# Lab notebook: mutations in a helical minibinder against a Sel1 repeat protein

## The starting design

The target is a Sel1 repeat family protein from Spirochaetaceae; the sequence used may be one domain of it. Sel1 repeats are short helical units that stack side by side.

Target sequence: MVDNNKKKTIFNIIPEEGFIKIPKTGSVVVSSGDRVVLVRKANELMNKKDYNGAKRIYLAIEYSAGLIRLGDYYENNGNTLEALKMYKAAKAQAKLENISKKMADVLRVWLKS

The binder is a 71-residue helical minibinder, and it serves as the first reference.

Starting binder sequence: MSDEELARLAREVDKLGIKHIIKASNRREKKRAVKILLRALRAAIRTDDDELFDRAAERILELVEFRERQQ

No binding was measured for this document: structures and outcomes alike are computed, and every effect is a prediction.

In the starting model, binder helices 3 and 4 supply the contacts. At one end, the target offers a greasy, aromatic patch: L107, W110 and L111. Binder V34 touches L107 and L111, L63 and R67 lie against W110, and V64 reaches V106 and L107. K30 and K31 lay their side chains along W110 and L111, while R27 hydrogen-bonds to the backbone of L111.

In the middle, binder L61 meets target T80, L81 and M103, I60 also meets M103, and L41 touches S100. At the other end, binder F53 sits among L84, K88 and L96, with I45 also on L96. Here the target is positively charged, and binder D48 and D50 form salt bridges with K88, D48 also pairing with K91.

Each candidate below changes the current reference, and a mutation is carried forward only when its candidate becomes the new reference.

## Candidate 1: F53Y

This helix 4 mutation brings no predicted change of note, so the reference stays as it is. F53 touches target L84, K88 and L96. Y53 keeps L84 and K88, loses L96 and adds a hydrogen bond to S100. Further off, binder K30 gains hydrogen bonds to the backbone of W110 and S113, while R27 loses its bond to L111. Tyrosine keeps the aromatic ring and adds a polar hydroxyl, so the new bond may roughly offset the lost greasy contact.

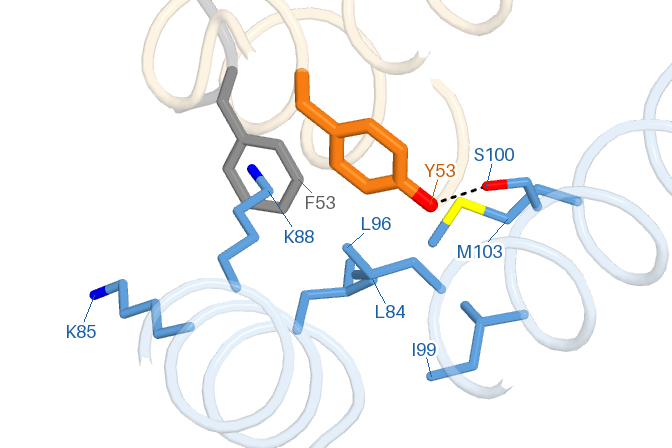
F53Y in close-up, with the old side chain in gray, the new one in orange and target residues including L84, K88, L96 and S100 in blue. The close-ups each come from a single predicted structure, whose polar contacts are dashed; some don't hold up in repeat predictions, and the text doesn't count them.

## Candidate 2: R27L

With R27L, in helix 3, the prediction is again level with the reference, which is kept. R27 hydrogen-bonds to the backbone of target L111; L27 instead makes a greasy contact with L111. Binder K30 loses its contact with W110. One kind of interaction seems to replace another: leucine cannot hydrogen-bond through its side chain, but it suits a leucine neighbor.

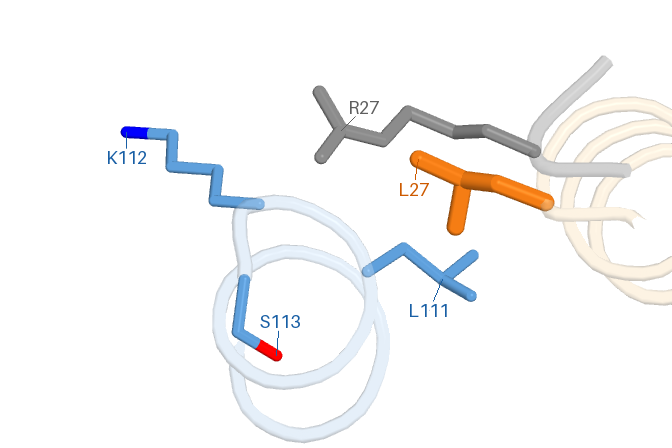
Close-up of R27L with target residues L111, K112 and S113.

## Candidate 3: K30E

K30E gives a plain predicted loss, and the reference does not move. In helix 3, K30 lies against target W110. E30 has no reliably modelled position, so no replacement contact can be claimed. The mutation swaps a long, positively charged side chain for a shorter, negative one, and the likely cost is the lysine's contact with the tryptophan.

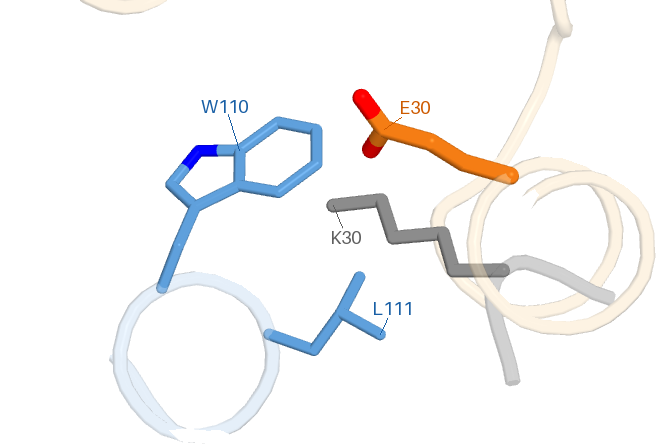
Close-up of K30E with target residues W110 and L111.

## Candidate 4: L41F

A large predicted gain follows from L41F, which becomes part of the new reference. L41, in helix 3, touches only S100 on the target. F41 keeps S100 and adds L84 and M103, two greasy residues at the middle of the site. Binder R67 also picks up V106. The larger aromatic side chain probably helps by covering more nonpolar surface.

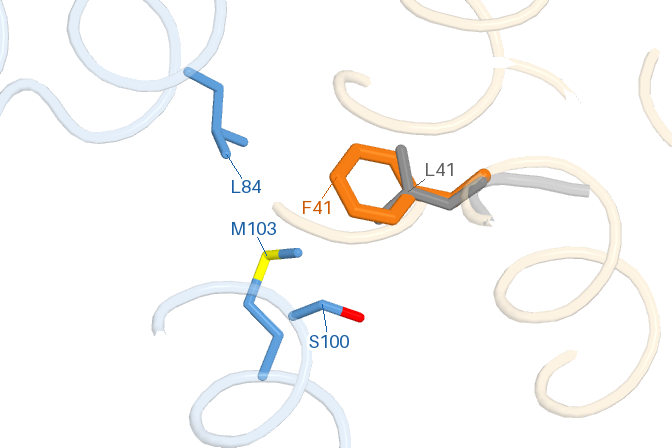
Close-up of L41F with target residues L84, S100 and M103.

## Candidate 5: F53G

Position 53 is tried again, now beside F41, and F53G brings a large predicted loss. The reference keeps F53. Glycine has no side chain, and the contacts with target L84, K88 and L96 disappear. Some neighbors compensate in part: D54 forms a salt bridge with K88, and the backbone of D50 hydrogen-bonds to K88. D48, however, loses its own salt bridge with K88. Set beside the level result for tyrosine, this suggests that an aromatic ring matters here more than its exact type.

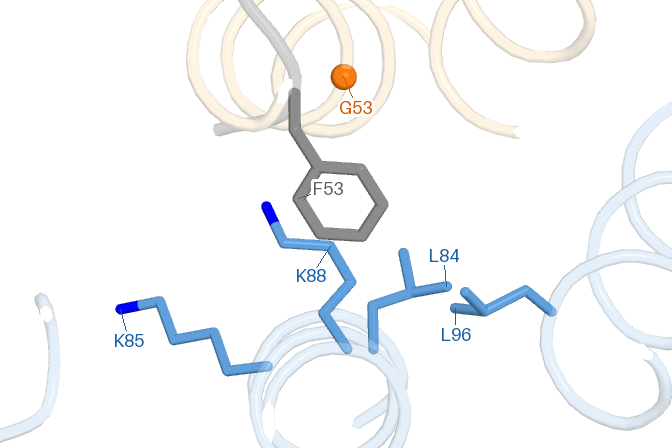
Close-up of F53G with target residues L84, K85, K88 and L96.

## Candidate 6: A57I

The prediction drops by a large margin with A57I, and A57 stays in the reference. This helix 4 alanine only grazes target L81 and L84. I57 makes fuller contact with L84 and M103, yet binder E58 loses its contact with L81. More greasy contact does not mean a better prediction here; the added bulk may be too much for a place that suits a small residue.

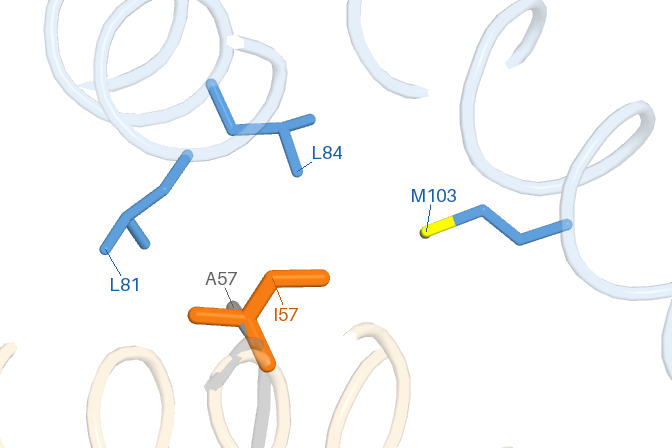
Close-up of A57I with target residues L81, L84 and M103.

## Candidate 7: R42Y

R42Y, in helix 3, earns a plain predicted gain and joins L41F in the new reference. R42 comes only marginally near target S100, whereas Y42 makes a clear contact with it. Around it, D54 gains K85 and L63 gains L107, but K30 loses L111, L38 loses A104 and F41 loses S100. Tyrosine pairs an aromatic ring with a polar hydroxyl, which may suit a serine better than a charged arginine does.

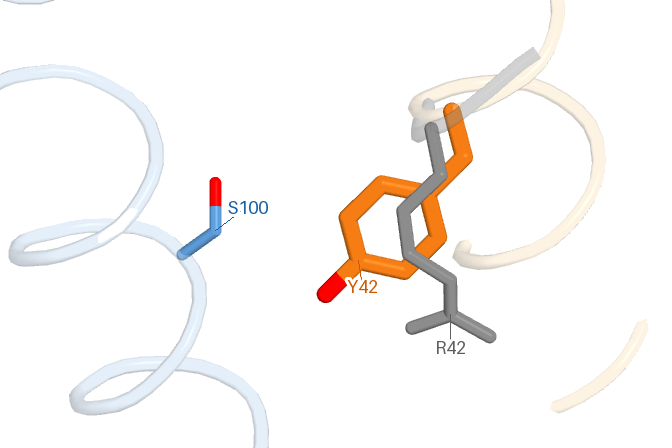
Close-up of R42Y with target residue S100.

## Candidate 8: D54E

No meaningful change is predicted for D54E, and the reference keeps aspartate. D54, in helix 4, touches target K85. E54 keeps that contact and adds a salt bridge with the same lysine. Both side chains are negative and so suit a positive neighbor, but the extra salt bridge earns no visible advantage in the prediction.

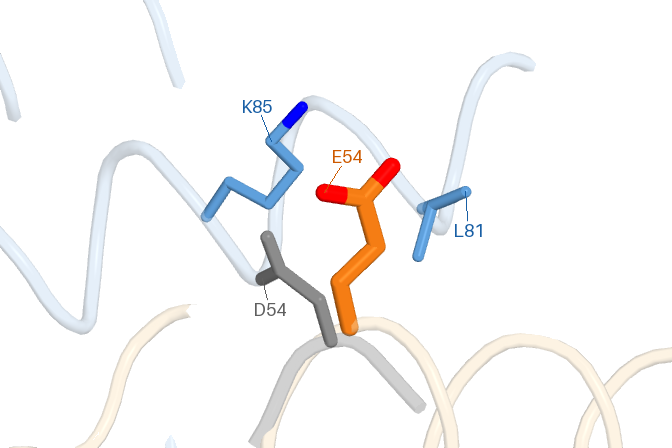
Close-up of D54E with target residues L81 and K85.

## Candidate 9: L63E

L63E costs the design heavily in the prediction, so L63 remains. The helix 4 leucine touches both L107 and W110 on the target; E63 keeps L107 but loses W110. Binder E68 gains a contact with V106, which does not rescue the candidate. A charged side chain is probably a poor partner for this greasy, aromatic patch.

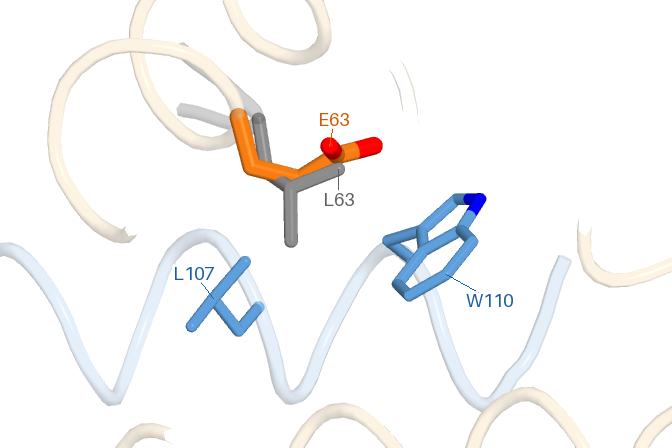
Close-up of L63E with target residues L107 and W110.

## Candidate 10: L61Y

Here too the predicted loss is large, and L61 stays. In helix 4, L61 spans target T80, L81 and M103, while Y61 holds only L81. Binder F41 trades its M103 contact for one with S100, L38 regains A104, and D54 loses K85. Tyrosine is larger and more polar than leucine, and this nonpolar spot seems not to accommodate it well.

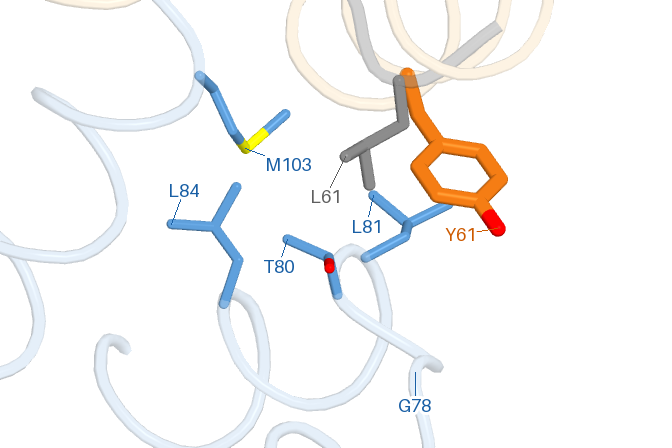
Close-up of L61Y with target residues G78, T80, L81, L84 and M103.

## Candidate 11: I45N

I45N leaves the prediction about where it was, and the reference is unchanged. I45, near the end of helix 3, touches target L96. N45 gives that up for a hydrogen bond to Q93, while binder F41 regains S100. Asparagine is polar, as is glutamine, so the swap may be a fair exchange at this spot.

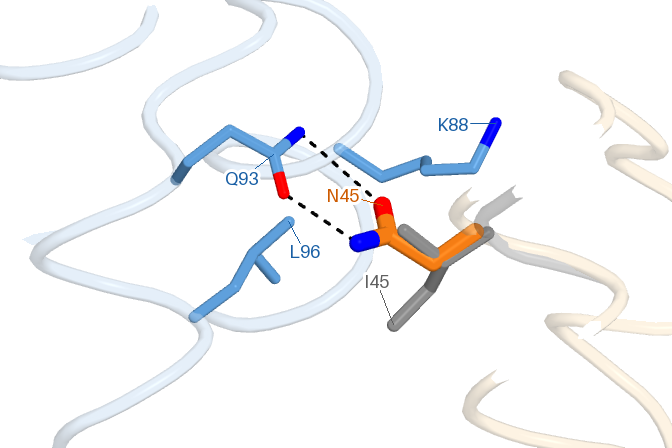
Close-up of I45N with target residues K88, Q93 and L96.

## Candidate 12: E58W

For E58W the result is a plain predicted loss, and E58 is retained. This helix 4 glutamate rests against target L81, but W58 makes only marginal contact with it. Binder F53 gains K85 in passing. The large aromatic side chain finds no new partner of its own, so its size probably brings no benefit here.

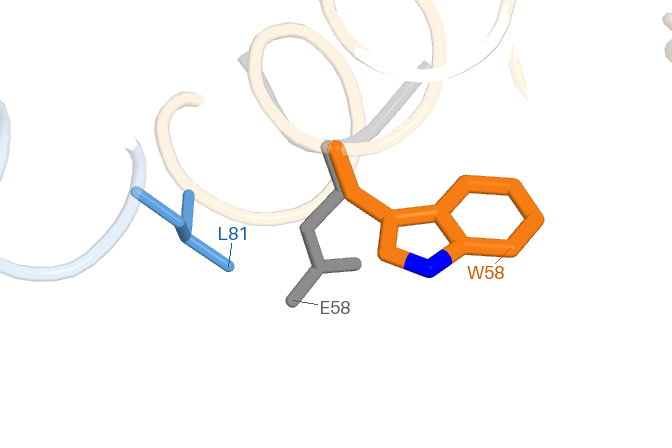
Close-up of E58W with target residue L81.

## Candidate 13: I21S

I21S, in helix 2, produces a large predicted loss and is not kept. I21 is at most marginally close to target W110, and S21 has no lasting target contact. L38 gains L107 while V64 loses it. These small shifts do not explain so large a drop. Serine is smaller and more polar than isoleucine, so the harm may arise within the binder itself, though the contacts cannot show this.

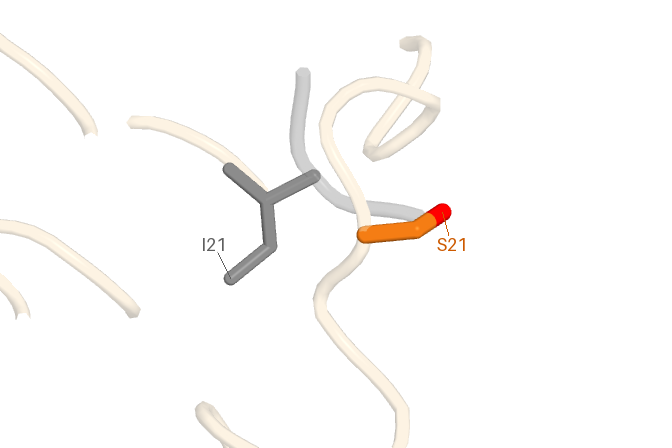
Close-up of I21S, with the old binder laid onto the new pose; no target residue is close enough to be drawn.

## Candidate 14: V34W

Replacing V34 with tryptophan gives a large predicted loss, and the reference keeps valine. V34, in helix 3, touches target L107, W110 and L111. W34 keeps L107 and L111, loses W110 and gains A104. Farther away, D48 loses its salt bridge with K91, and D54 loses K85. Tryptophan is far larger than valine and may simply be too big for this position.

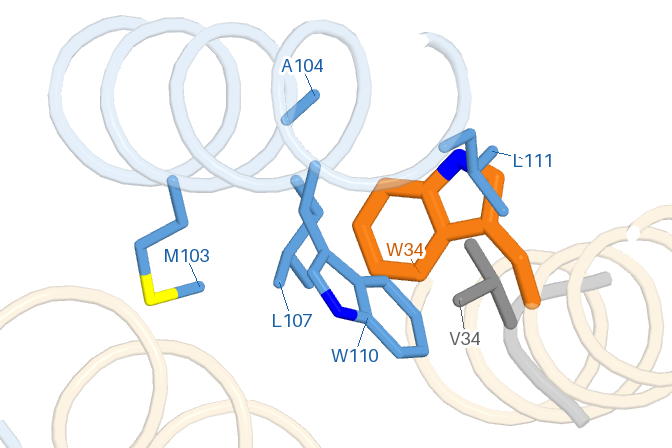
Close-up of V34W with target residues M103, A104, L107, W110 and L111.

## Candidate 15: L63D

L63D returns to position 63 and meets another large predicted loss; L63 stays. The leucine's contacts are with target L107 and W110, and D63 cannot be placed with confidence. Aspartate is shorter than glutamate but carries the same charge. Since both fail in the prediction, a negative charge beside these nonpolar residues is the likely common problem.

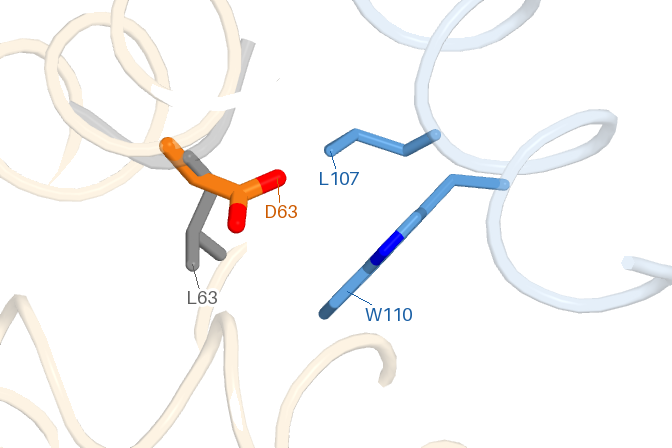
Close-up of L63D, with the variant laid onto the earlier design's pose, and target residues L107 and W110.

## Candidate 16: I21Y

At position 21 again, I21Y gives a large predicted loss, and isoleucine remains. Y21 has no lasting target contact. Other residues do shift: L38 gains A104, F41 gains S100 and F66 gains W110, while K30 loses W110, D54 loses K85 and V64 loses M103. That mixture leaves the size of the drop unexplained. With both smaller serine and larger tyrosine predicted to do badly, the position may need a nonpolar side chain of about isoleucine's size.

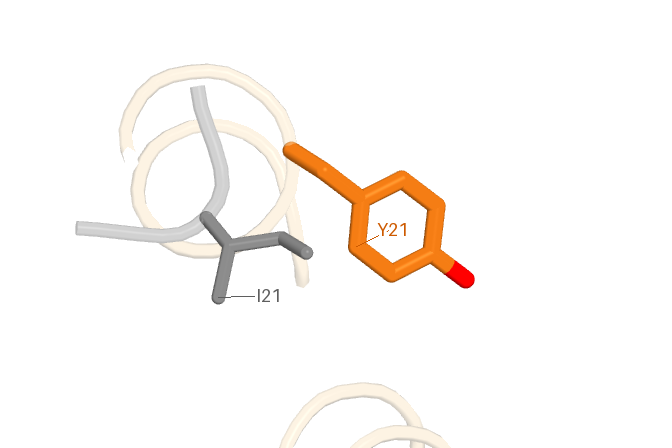
Close-up of I21Y, with the old binder laid onto the new pose; no target residue is close enough to be drawn.

## Candidate 17: L38A

L38A is predicted to be a large loss, so L38 is kept. This helix 3 leucine makes only marginal contact with target A104, and A38 makes none that lasts. V64 also loses L107. The direct contact looks too slight to account for the result; alanine's smaller nonpolar side chain may leave a gap, but the contacts do not settle where.

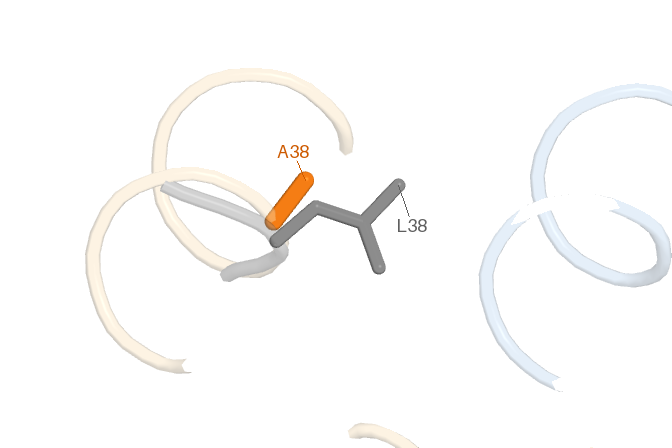
Close-up of L38A, with the old binder laid onto the new pose; no target residue is close enough to be drawn.

## Candidate 18: R67A

R67A brings a plain predicted gain and enters the reference. R67, in helix 4, touches target V106 and W110; A67 keeps only W110. Its neighbors take up contacts, F66 with W110 and E68 with V106, although L63 loses L107. Trimming a long, charged side chain to a small one may leave these neighbors more room.

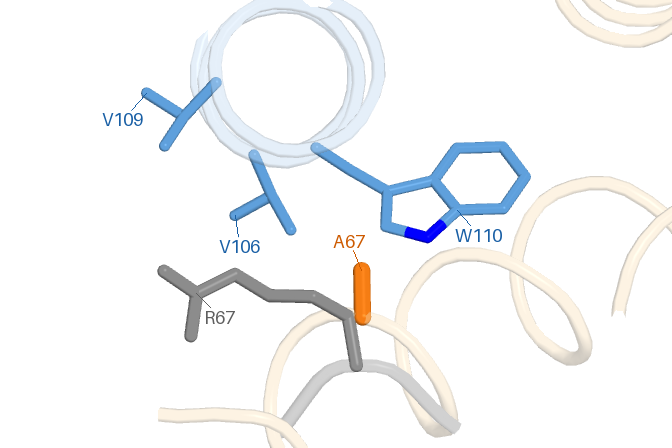
Close-up of R67A with target residues V106, V109 and W110.

## The final design

The best design is the last reference, which carries L41F, R42Y and R67A. It has a large predicted gain over the starting design, and its interface is modelled with confidence.

Final binder sequence: MSDEELARLAREVDKLGIKHIIKASNRREKKRAVKILLRAFYAAIRTDDDELFDRAAERILELVEFAERQQ

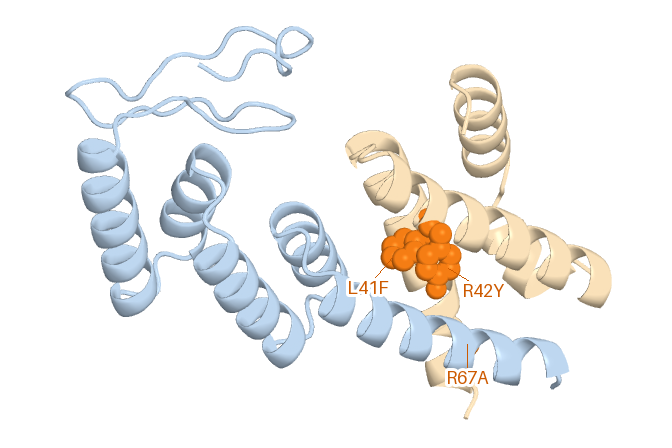
The whole final complex, with the target in pale blue, the binder in pale orange and the side chains that differ from the start as orange spheres.

## What this target wants from a binder

The predictions favor nonpolar side chains of the right size against the target's greasy surface. Around L107, W110 and L111, position 63 should stay leucine: both acidic replacements are predicted to be heavy losses. V34 should not grow to tryptophan. K30 is better kept than reversed in charge, while position 27 accepts arginine or leucine. At position 67, small alanine is favored over arginine.

In the middle, phenylalanine at 41 suits L84 and M103, and tyrosine at 42 suits S100. L61 is better than tyrosine against T80, L81 and M103. Bulk is no general remedy: A57 should stay small, and E58 is preferred to tryptophan.

Toward K85, K88 and L96, position 53 wants an aromatic ring, either phenylalanine or tyrosine, and not glycine. Position 45 tolerates isoleucine or asparagine. An acidic residue at 54 suits K85, with aspartate and glutamate predicted to be equal. D48 and D50 form salt bridges with K88 in the final model, so keeping them is sensible, though neither was varied.

Finally, I21 and L38 deserve protection despite their slight target contact. Every replacement tried there is predicted to be a large loss, for reasons the interface does not reveal.